The target is bacterial large ribosomal subunit protein uL23.

Target sequence: MEARDVILRPVVTESSMADIDDKRYTFDVDTRATKTQIKSAIEEIFDVKVIKLNVMNVKGHLKRQGRYSGYTKKRRKAIVTLSADSKEIKLFNEE

Starting antibody Fv, with heavy chain (HC) and light chain (LC) each numbered sequentially: VH: EVQLVESGGGLVQPGGSLRLSCAASGFTVSDYAIHWVRQAPGKGLEWVGALVSDGTAYYNSNLKSRFTISRDTSKNTVYLQMNSLRAEDTAVYYCARADDYYPWGGFDYWGQGTLVTVSS VL: DIQMTQSPSSLSASVGDRVTITCRASESVYFFLSWYQQKPGKAPKLLIYNADRLQSGVPSRFSGSGSGTDFTLTISSLQPEDFATYYCKQSAQLTRTFGQGTKVEIK

Predicted starting complex, target first:
């Protein structure tokens, strides 16, 4: 799995944007990606140094729409923390 | 076959409102990101905003909160609501599809566009 | 917002020529850069995404290169159907921005 296929999108919320000041960044990642693949992909794509990585799986859940039902898709999130001397990641910045 | 069709364009007075529709076929709109892009006559392309699969909308930072993007999944259609229209909003408006899991990817399918003319 | 500047604004070329168009970003967009072709009266068509990846169904004479702030679209041997306006687009920031366009005309 190539680095560019591992990282799907940045997660942009008020909470995740506030974390940028602490060099913490949240991404949606491929559901099959391992922690090692995620760390390597972030470091390669953005030329940064990751010191901490937390990964969460967001399960699909049953969703009803009138008489029909289906599941929302699974998601995998990664919270990366960069070292103090690392470059910042500038994605979707409005500041 | 993947297809997007815009509709709802026309002539509108300054200060007026208009809702554009982007009807999709060959895929489910809630599985992708749908973007709006406009092009003033004889000018380049300008990104207006997007609605991603989870229902979150993003907008061009240079446009005031005059535009709202929404969808009706039962009609497989995305809307662009435009309020307080100005002459500079005159453009062909396109909707385009992007892979939701790779938002850095390109816009792989586009509609034919619908013309909005804002004039007295 | 990231400003995208294309060079040249227009060019004239003959069938068979090698054509090079550049796109410069005001700050790094990493490799989140795509190229589009637009013919008069038509919607844009995706050619290249992620700086150098060829979209399915696009002829191999089109190629892209670059990262960071400087990007290039190359047409190795211009064909009659390639006369169009070309746009680059960055997607590194919330507000996506396009270059101003490069019109390729037949000589």

All structures and binding outcomes here come from prediction rather than measurement.

Step 1 is HC Y101F, and the modeled complex suggests that it leaves binding about where it is in the starting design. The CDR-H3 tyrosine packs against target L8 and K73. With phenylalanine the pose shifts, the ring lands on target F92, and LC Q93 gains a hydrogen bond to the backbone of target N93. One set of contacts seems to pay for the other, and the starting design remains the reference.

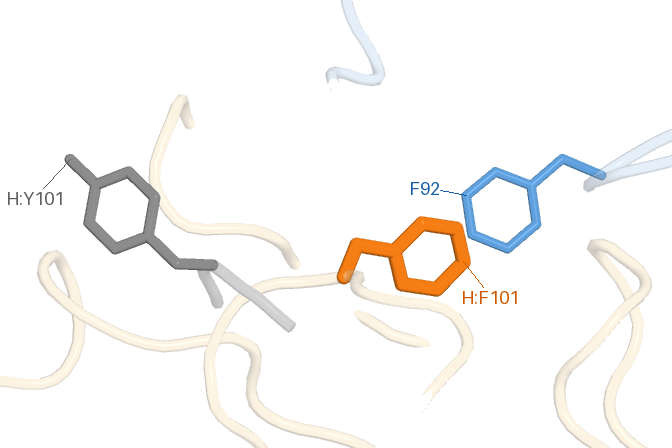
HC Y101F beside target F92, with the old binder overlaid on the new pose; in the close-ups, old side chains are gray, new ones orange and target residues blue. Throughout, dashed lines are the polar contacts of just the one model drawn; the description keeps to bonds found in a majority of the models.

Step 2 combines HC Y58V/Y102K with LC S91T: probably a wash. The original residues only graze the target, HC Y58 at V12, HC Y102 at L8 and LC S91 at F92. The lysine keeps its light touch, while the other two lose theirs. The pose shifts, adding packing on target R9, F27 and V12 but costing LC Y30 and F32 their contact with target L91, and LC L94 its contact with target E94. The reference is unchanged.

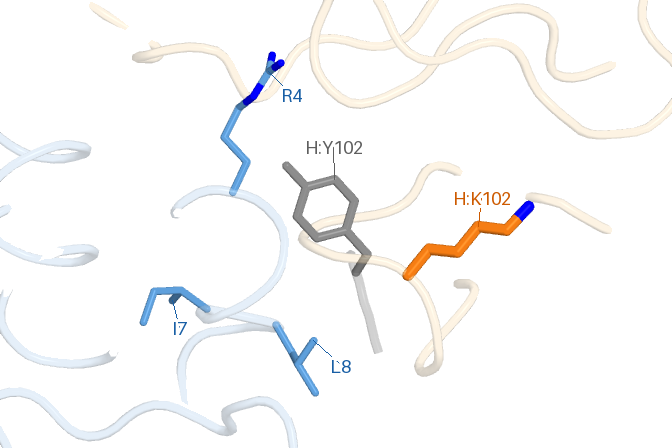
HC Y102K with target R4, I7 and L8.

In step 3, the HC S53D/W104R variant is predicted to bind better. HC S53, in CDR-H2, has no steady contact, whereas the aspartate forms a salt bridge with target R9. Meanwhile HC W104 gives up its packing on target I7, L8, R9, P10 and L91, and the arginine finds no steady partner. The salt bridge is a plausible benefit, but neither mutation is tested alone, and the contacts don't explain why losing so much packing is tolerated. This variant becomes the reference.

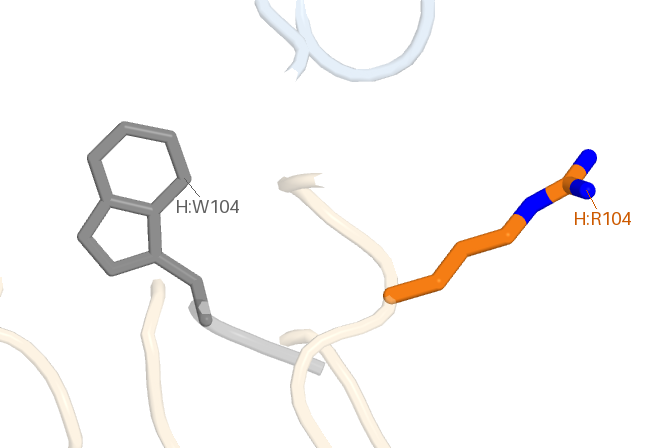
HC W104R, with the old binder overlaid on the new pose and no target residue close enough to draw.

Step 4 tries HC Y102K with LC L94I, and the computed verdict is a large loss. Lysine brushes target L8 just as tyrosine does, and isoleucine keeps leucine's packing on target F92 and E94. Elsewhere, HC P103 gains packing on target L8, and HC S30 loses a hydrogen bond to target Q65. These small changes don't account for such a drop, and both mutations are discarded.

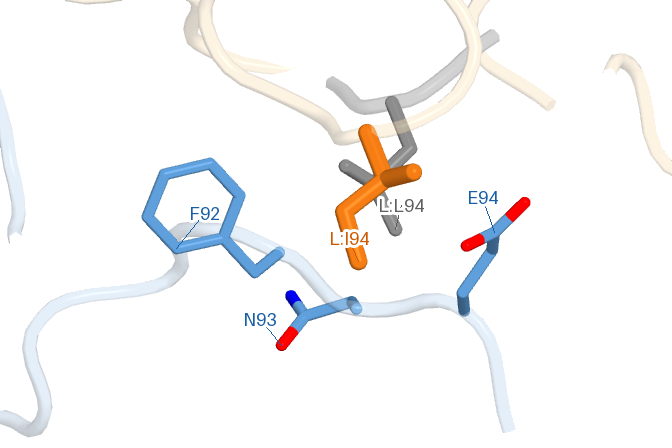
LC L94I with target F92, N93 and E94.

Step 5 is HC Y102H, which the model suggests loosens binding relative to the reference. The tyrosine's glancing contact with target L8 disappears, and histidine makes no steady contact in its place. That is too little to explain the result convincingly. The tyrosine stays.

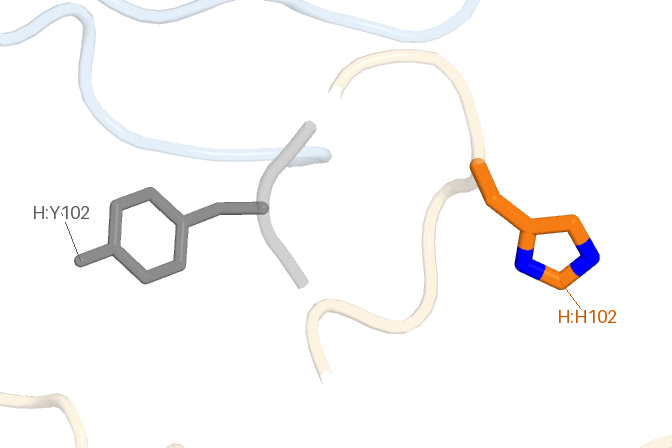
HC Y102H, with the old binder overlaid on the new pose and no target residue within drawing range.

Step 6, LC A51Y, is a probable improvement. The CDR-L2 alanine hardly reaches target R4, but tyrosine packs against it. An aromatic ring suits arginine, offering a broad surface for both its aliphatic stem and its flat charged tip. HC R104 also gains a salt bridge to target D5 and packing on target L8, and HC T73 meets target Q65. This single mutation earns the credit, although some of its effect may be indirect, and it joins the reference.

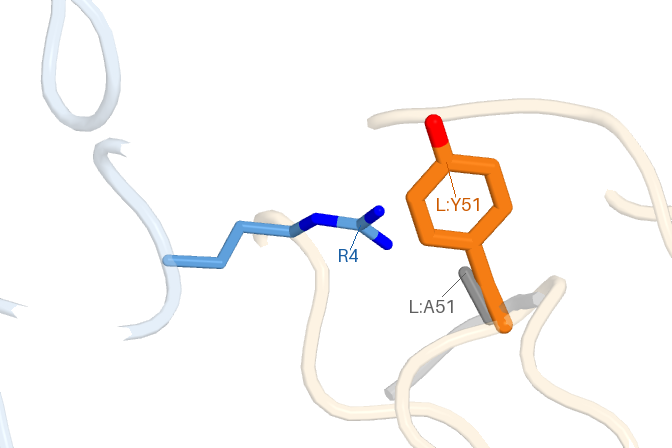
LC A51Y with target R4.

Step 7 brings together HC P103M and LC N50S/L94V, and the interface is predicted to bind better. HC P103 packs on target R9 and P10, and the longer, flexible methionine extends that coverage to target I7. LC S50 keeps the asparagine's backbone hydrogen bond to target R4. At LC 94, leucine on target E94 gives way to valine on target F92, a more natural hydrophobic partner.

The surrounding contacts rearrange too. HC D100 takes over the salt bridge to target R9 from HC D53, HC Y101 moves from target L8 to F92, HC Y102 gains target P10, and HC T73 leaves target Q65. Better hydrophobic coverage may be the reason for the gain, but no one mutation can be singled out. All three enter the reference.

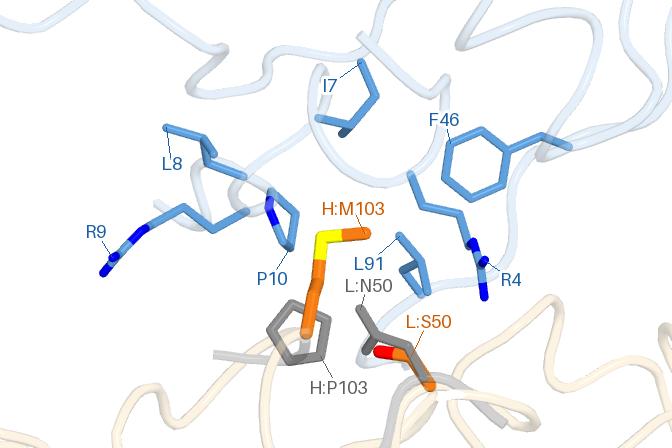
HC P103M and LC N50S with target R4, I7, L8, R9, P10, F46 and L91.

Step 8 tests HC R104K, and the predicted verdict is neutral. Arginine forms a salt bridge with target D5, while lysine keeps the charge but has no steady contact. That bridge apparently adds little, perhaps because LC R53 also pairs with target D5. The reference keeps arginine.

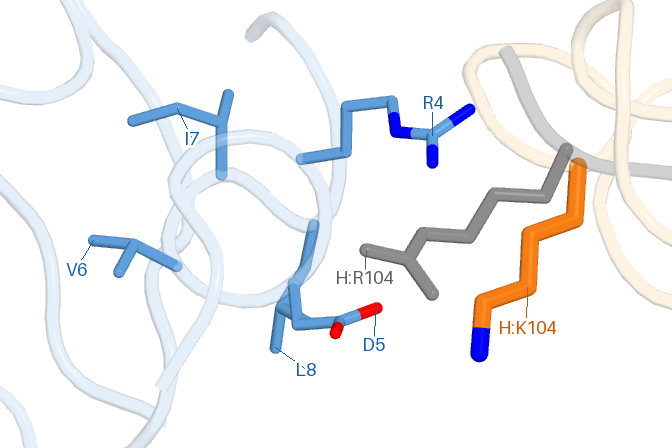
HC R104K with target R4, D5, V6, I7 and L8.

Step 9 is LC Y30K/R53L/R96Y, and modeling suggests that it weakens binding sharply. In the reference, LC Y30 packs on target F46 and L91 and hydrogen bonds to the backbone of target K90. LC R53 forms salt bridges with target E2 and D5, despite sitting near the like charge of target R4, and LC R96 packs on target F92. The variant cannot be placed on the target with confidence, so there are no new contacts to read. With a residue changed in each LC loop, the blame can't be divided, and none is kept.

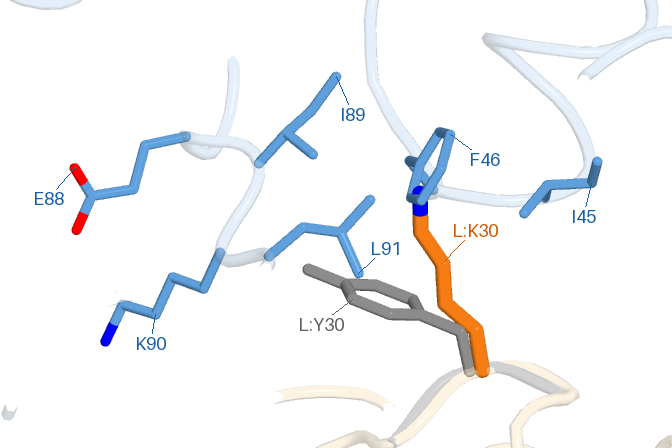
LC Y30K overlaid on the earlier design's pose, with target I45, F46, E88, I89, K90 and L91.

Step 10, LC S50R, is a probable impairment, and a large one. Serine hydrogen bonds to target R4 through its own backbone, whereas arginine bonds to the backbone of target R4. CDR-H3 loses its salt bridge from HC D100 to target R9, along with packing by HC Y101 on target F92 and HC Y102 on target P10. New contacts from HC D53 to target R75 and HC M103 to target F92 don't compensate. A bulky, charged side chain here may disturb how the neighboring loops sit, so serine stays.

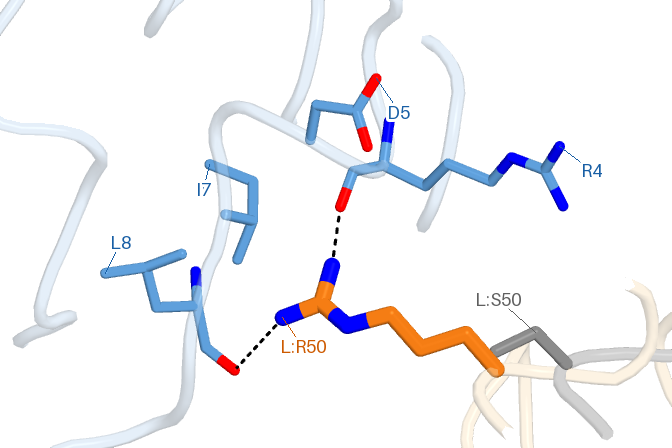
LC S50R with target R4, D5, I7 and L8.

In step 11, the HC Y102D variant is expected to bind much like the reference. By now the tyrosine packs on target R9, P10, V12 and F92, and aspartate holds none of these steadily. HC D53 regains its salt bridge to target R9, which may offset the loss. A residue with many contacts can evidently still be replaceable, though the reference keeps tyrosine.

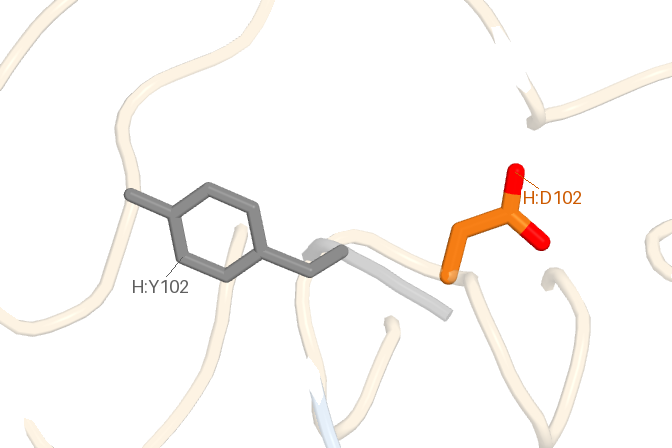
HC Y102D, with the old binder overlaid on the new pose and no target residue near enough to show.

Step 12 is LC Y30E alone, and the computed verdict is a heavy loss. The CDR-L1 tyrosine covers target F46 and L91 and bonds to the backbone of target K90, while the glutamate variant has no reliable pose. Replacing a ring with a charge at this hydrophobic patch plausibly removes an anchor. The lysine in step 9 could have done the same, though it came with other mutations. LC Y30 stays.

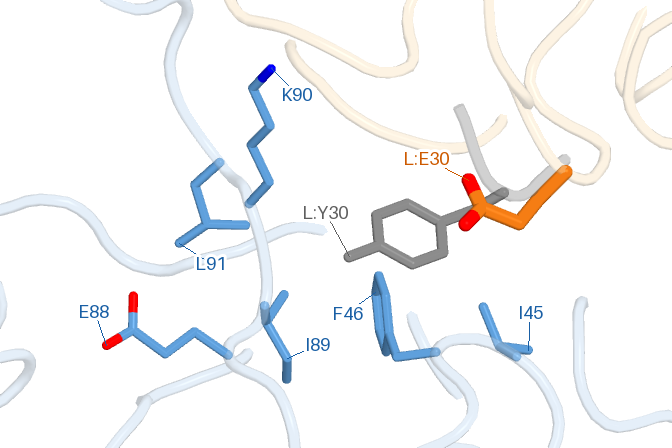
LC Y30E with target I45, F46, E88, I89, K90 and L91.

Step 13 is LC S50E/Q93Y/R96F, which the modeled complex suggests loosens binding greatly. LC E50 retains the backbone hydrogen bond to target R4 but puts a negative charge near target D5. LC Q93 hydrogen bonds to the backbones of target K90 and N93, whereas tyrosine only packs on target K90. LC F96 packs on target F92 as arginine does.

Elsewhere, the salt bridge to target R9 passes from HC D100 to HC D53, LC R53 gains packing on target R4, and CDR-H3 loses some packing on target F92 and P10. Charge repulsion and the missing hydrogen bonds are both reasonable suspects. The set is dropped.

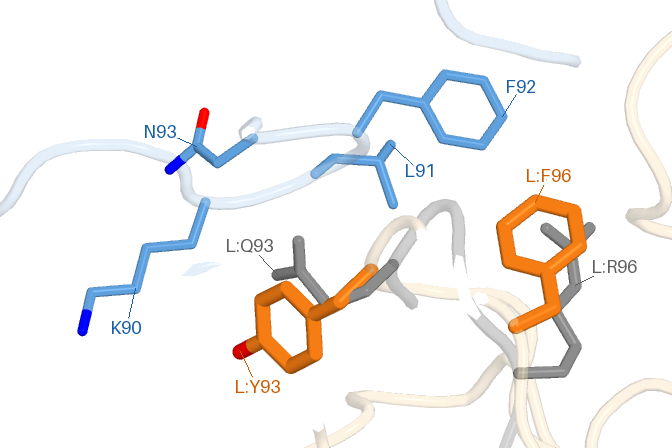
LC Q93Y/R96F with target K90, L91, F92 and N93.

Step 14, LC Y30V, is probably a major impairment. Valine still packs on target F46, but lacks tyrosine's contact with target L91 and its hydrogen bond to target K90. HC D100 and Y102 lose target R9, and HC Y101 loses target F92, while HC D53 pairs with target R75. Taken with the charged replacements, this suggests that hydrophobicity alone is insufficient and that tyrosine's reach, and perhaps its hydroxyl, matter. The reference stands.

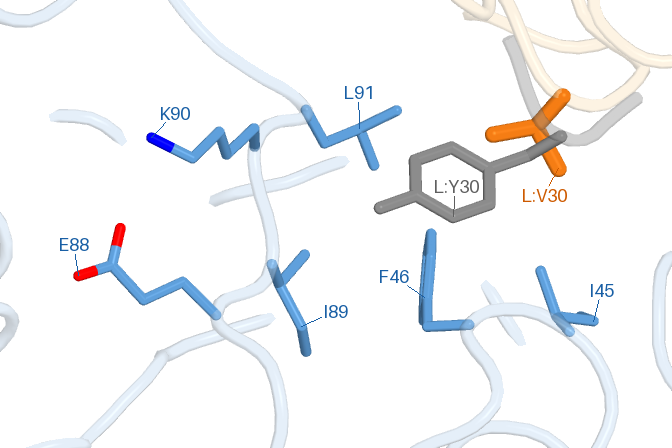
LC Y30V with target I45, F46, E88, I89, K90 and L91.

In step 15, the LC A92V variant is predicted to bind far worse. The CDR-L3 alanine makes a backbone-to-backbone hydrogen bond with target F92. Valine loses it and only skims target K90 and L91. The pose shifts, with LC Q93 and T95 picking up target F92 and N93 respectively, while CDR-H3 loses target F92 and its salt bridge to target R9. The branched side chain probably keeps the two backbones from approaching, and alanine is retained.

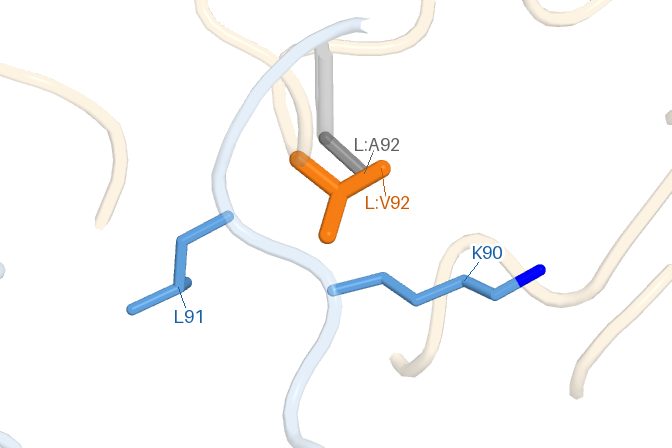
LC A92V with target K90 and L91.

Step 16 tries LC A92M, and the modeled verdict is a large loss. Methionine packs on target F46, but the backbone bond to target F92 is again gone and the pose shifts. HC D53 gains salt bridges to target R9 and R75, and HC Y58 bonds to the backbone of target V12, yet CDR-H3 loses packing on target P10 and F92. A branched and a flexible replacement both break the same bond, which points to size as the problem. Alanine stays.

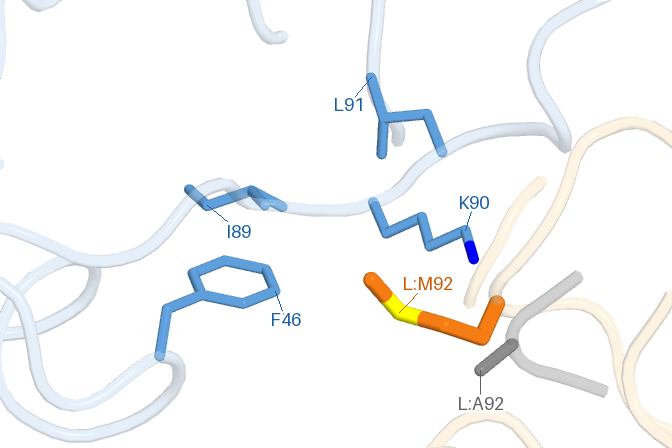
LC A92M with target F46, I89, K90 and L91.

Step 17 pairs HC R104Q with LC D52R, and the model suggests much weaker binding. The original residues form salt bridges, HC R104 with target D5 and LC D52 with target R4, and the variant yields no trustworthy pose. Since step 8 loses the first bridge at little predicted cost, reversing the charge beside target R4 is the likelier cause, although it isn't tested alone. Neither mutation is kept.

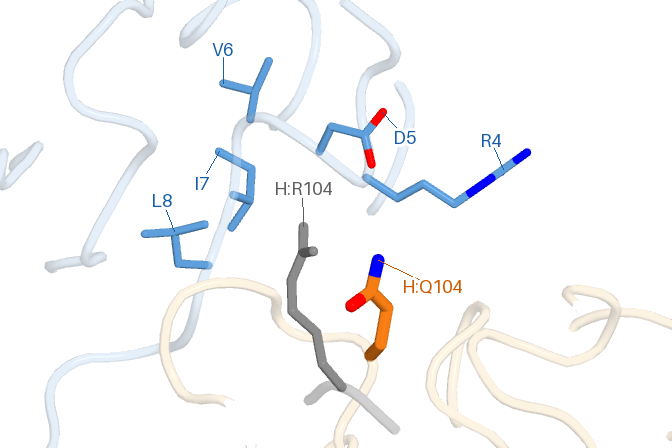
HC R104Q with target R4, D5, V6, I7 and L8.

The best design overall is the step 7 reference, carrying HC S53D/P103M/W104R and LC N50S/A51Y/L94V. It is predicted to bind far better than the start, with moderate confidence in the modeled interface.

Final sequence: VH: EVQLVESGGGLVQPGGSLRLSCAASGFTVSDYAIHWVRQAPGKGLEWVGALVDDGTAYYNSNLKSRFTISRDTSKNTVYLQMNSLRAEDTAVYYCARADDYYMRGGFDYWGQGTLVTVSS VL: DIQMTQSPSSLSASVGDRVTITCRASESVYFFLSWYQQKPGKAPKLLIYSYDRLQSGVPSRFSGSGSGTDFTLTISSLQPEDFATYYCKQSAQVTRTFGQGTKVEIK

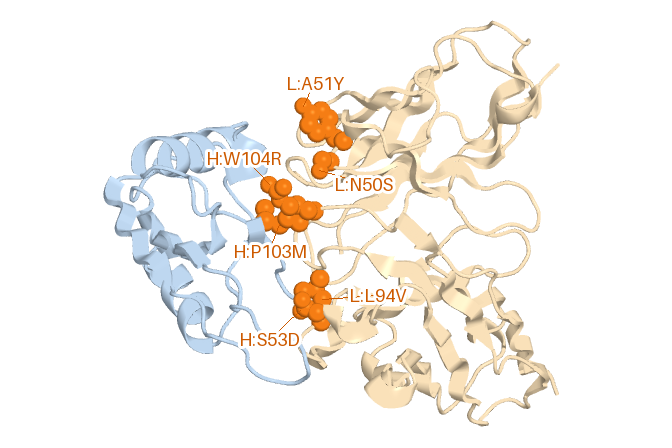
The whole final complex, with the target in pale blue, the binder in pale orange and side chains that differ from the start as orange spheres.

The predictions favor a binder whose LC holds two parts of uL23. At the patch around target F46 and K90 to N93, they favor tyrosine at LC 30 and a small alanine at LC 92 that lets the backbones pair. LC F32 packs on target L91, LC V94 and R96 pack on target F92, and LC Q93 adds hydrogen bonds to the target backbone. Around target R4, they favor an aromatic ring at LC 51 and a small, neutral residue at LC 50. LC F31 covers target R4 and I45, and the charge pairs of LC D52 with target R4 and LC R53 with target E2 and D5 look worth keeping, though neither is tested alone.

On the HC, the favored designs offer an aspartate to target R9, and the best lays HC M103 across target I7, R9 and P10. HC 101, 102 and 104 each tolerate a substitution, but HC 102 is inconsistent, with histidine predicted to hurt in one background and aspartate neutral in another. The predictions argue most clearly against shrinking or charging LC Y30, enlarging LC A92, and putting a long charged side chain at LC 50.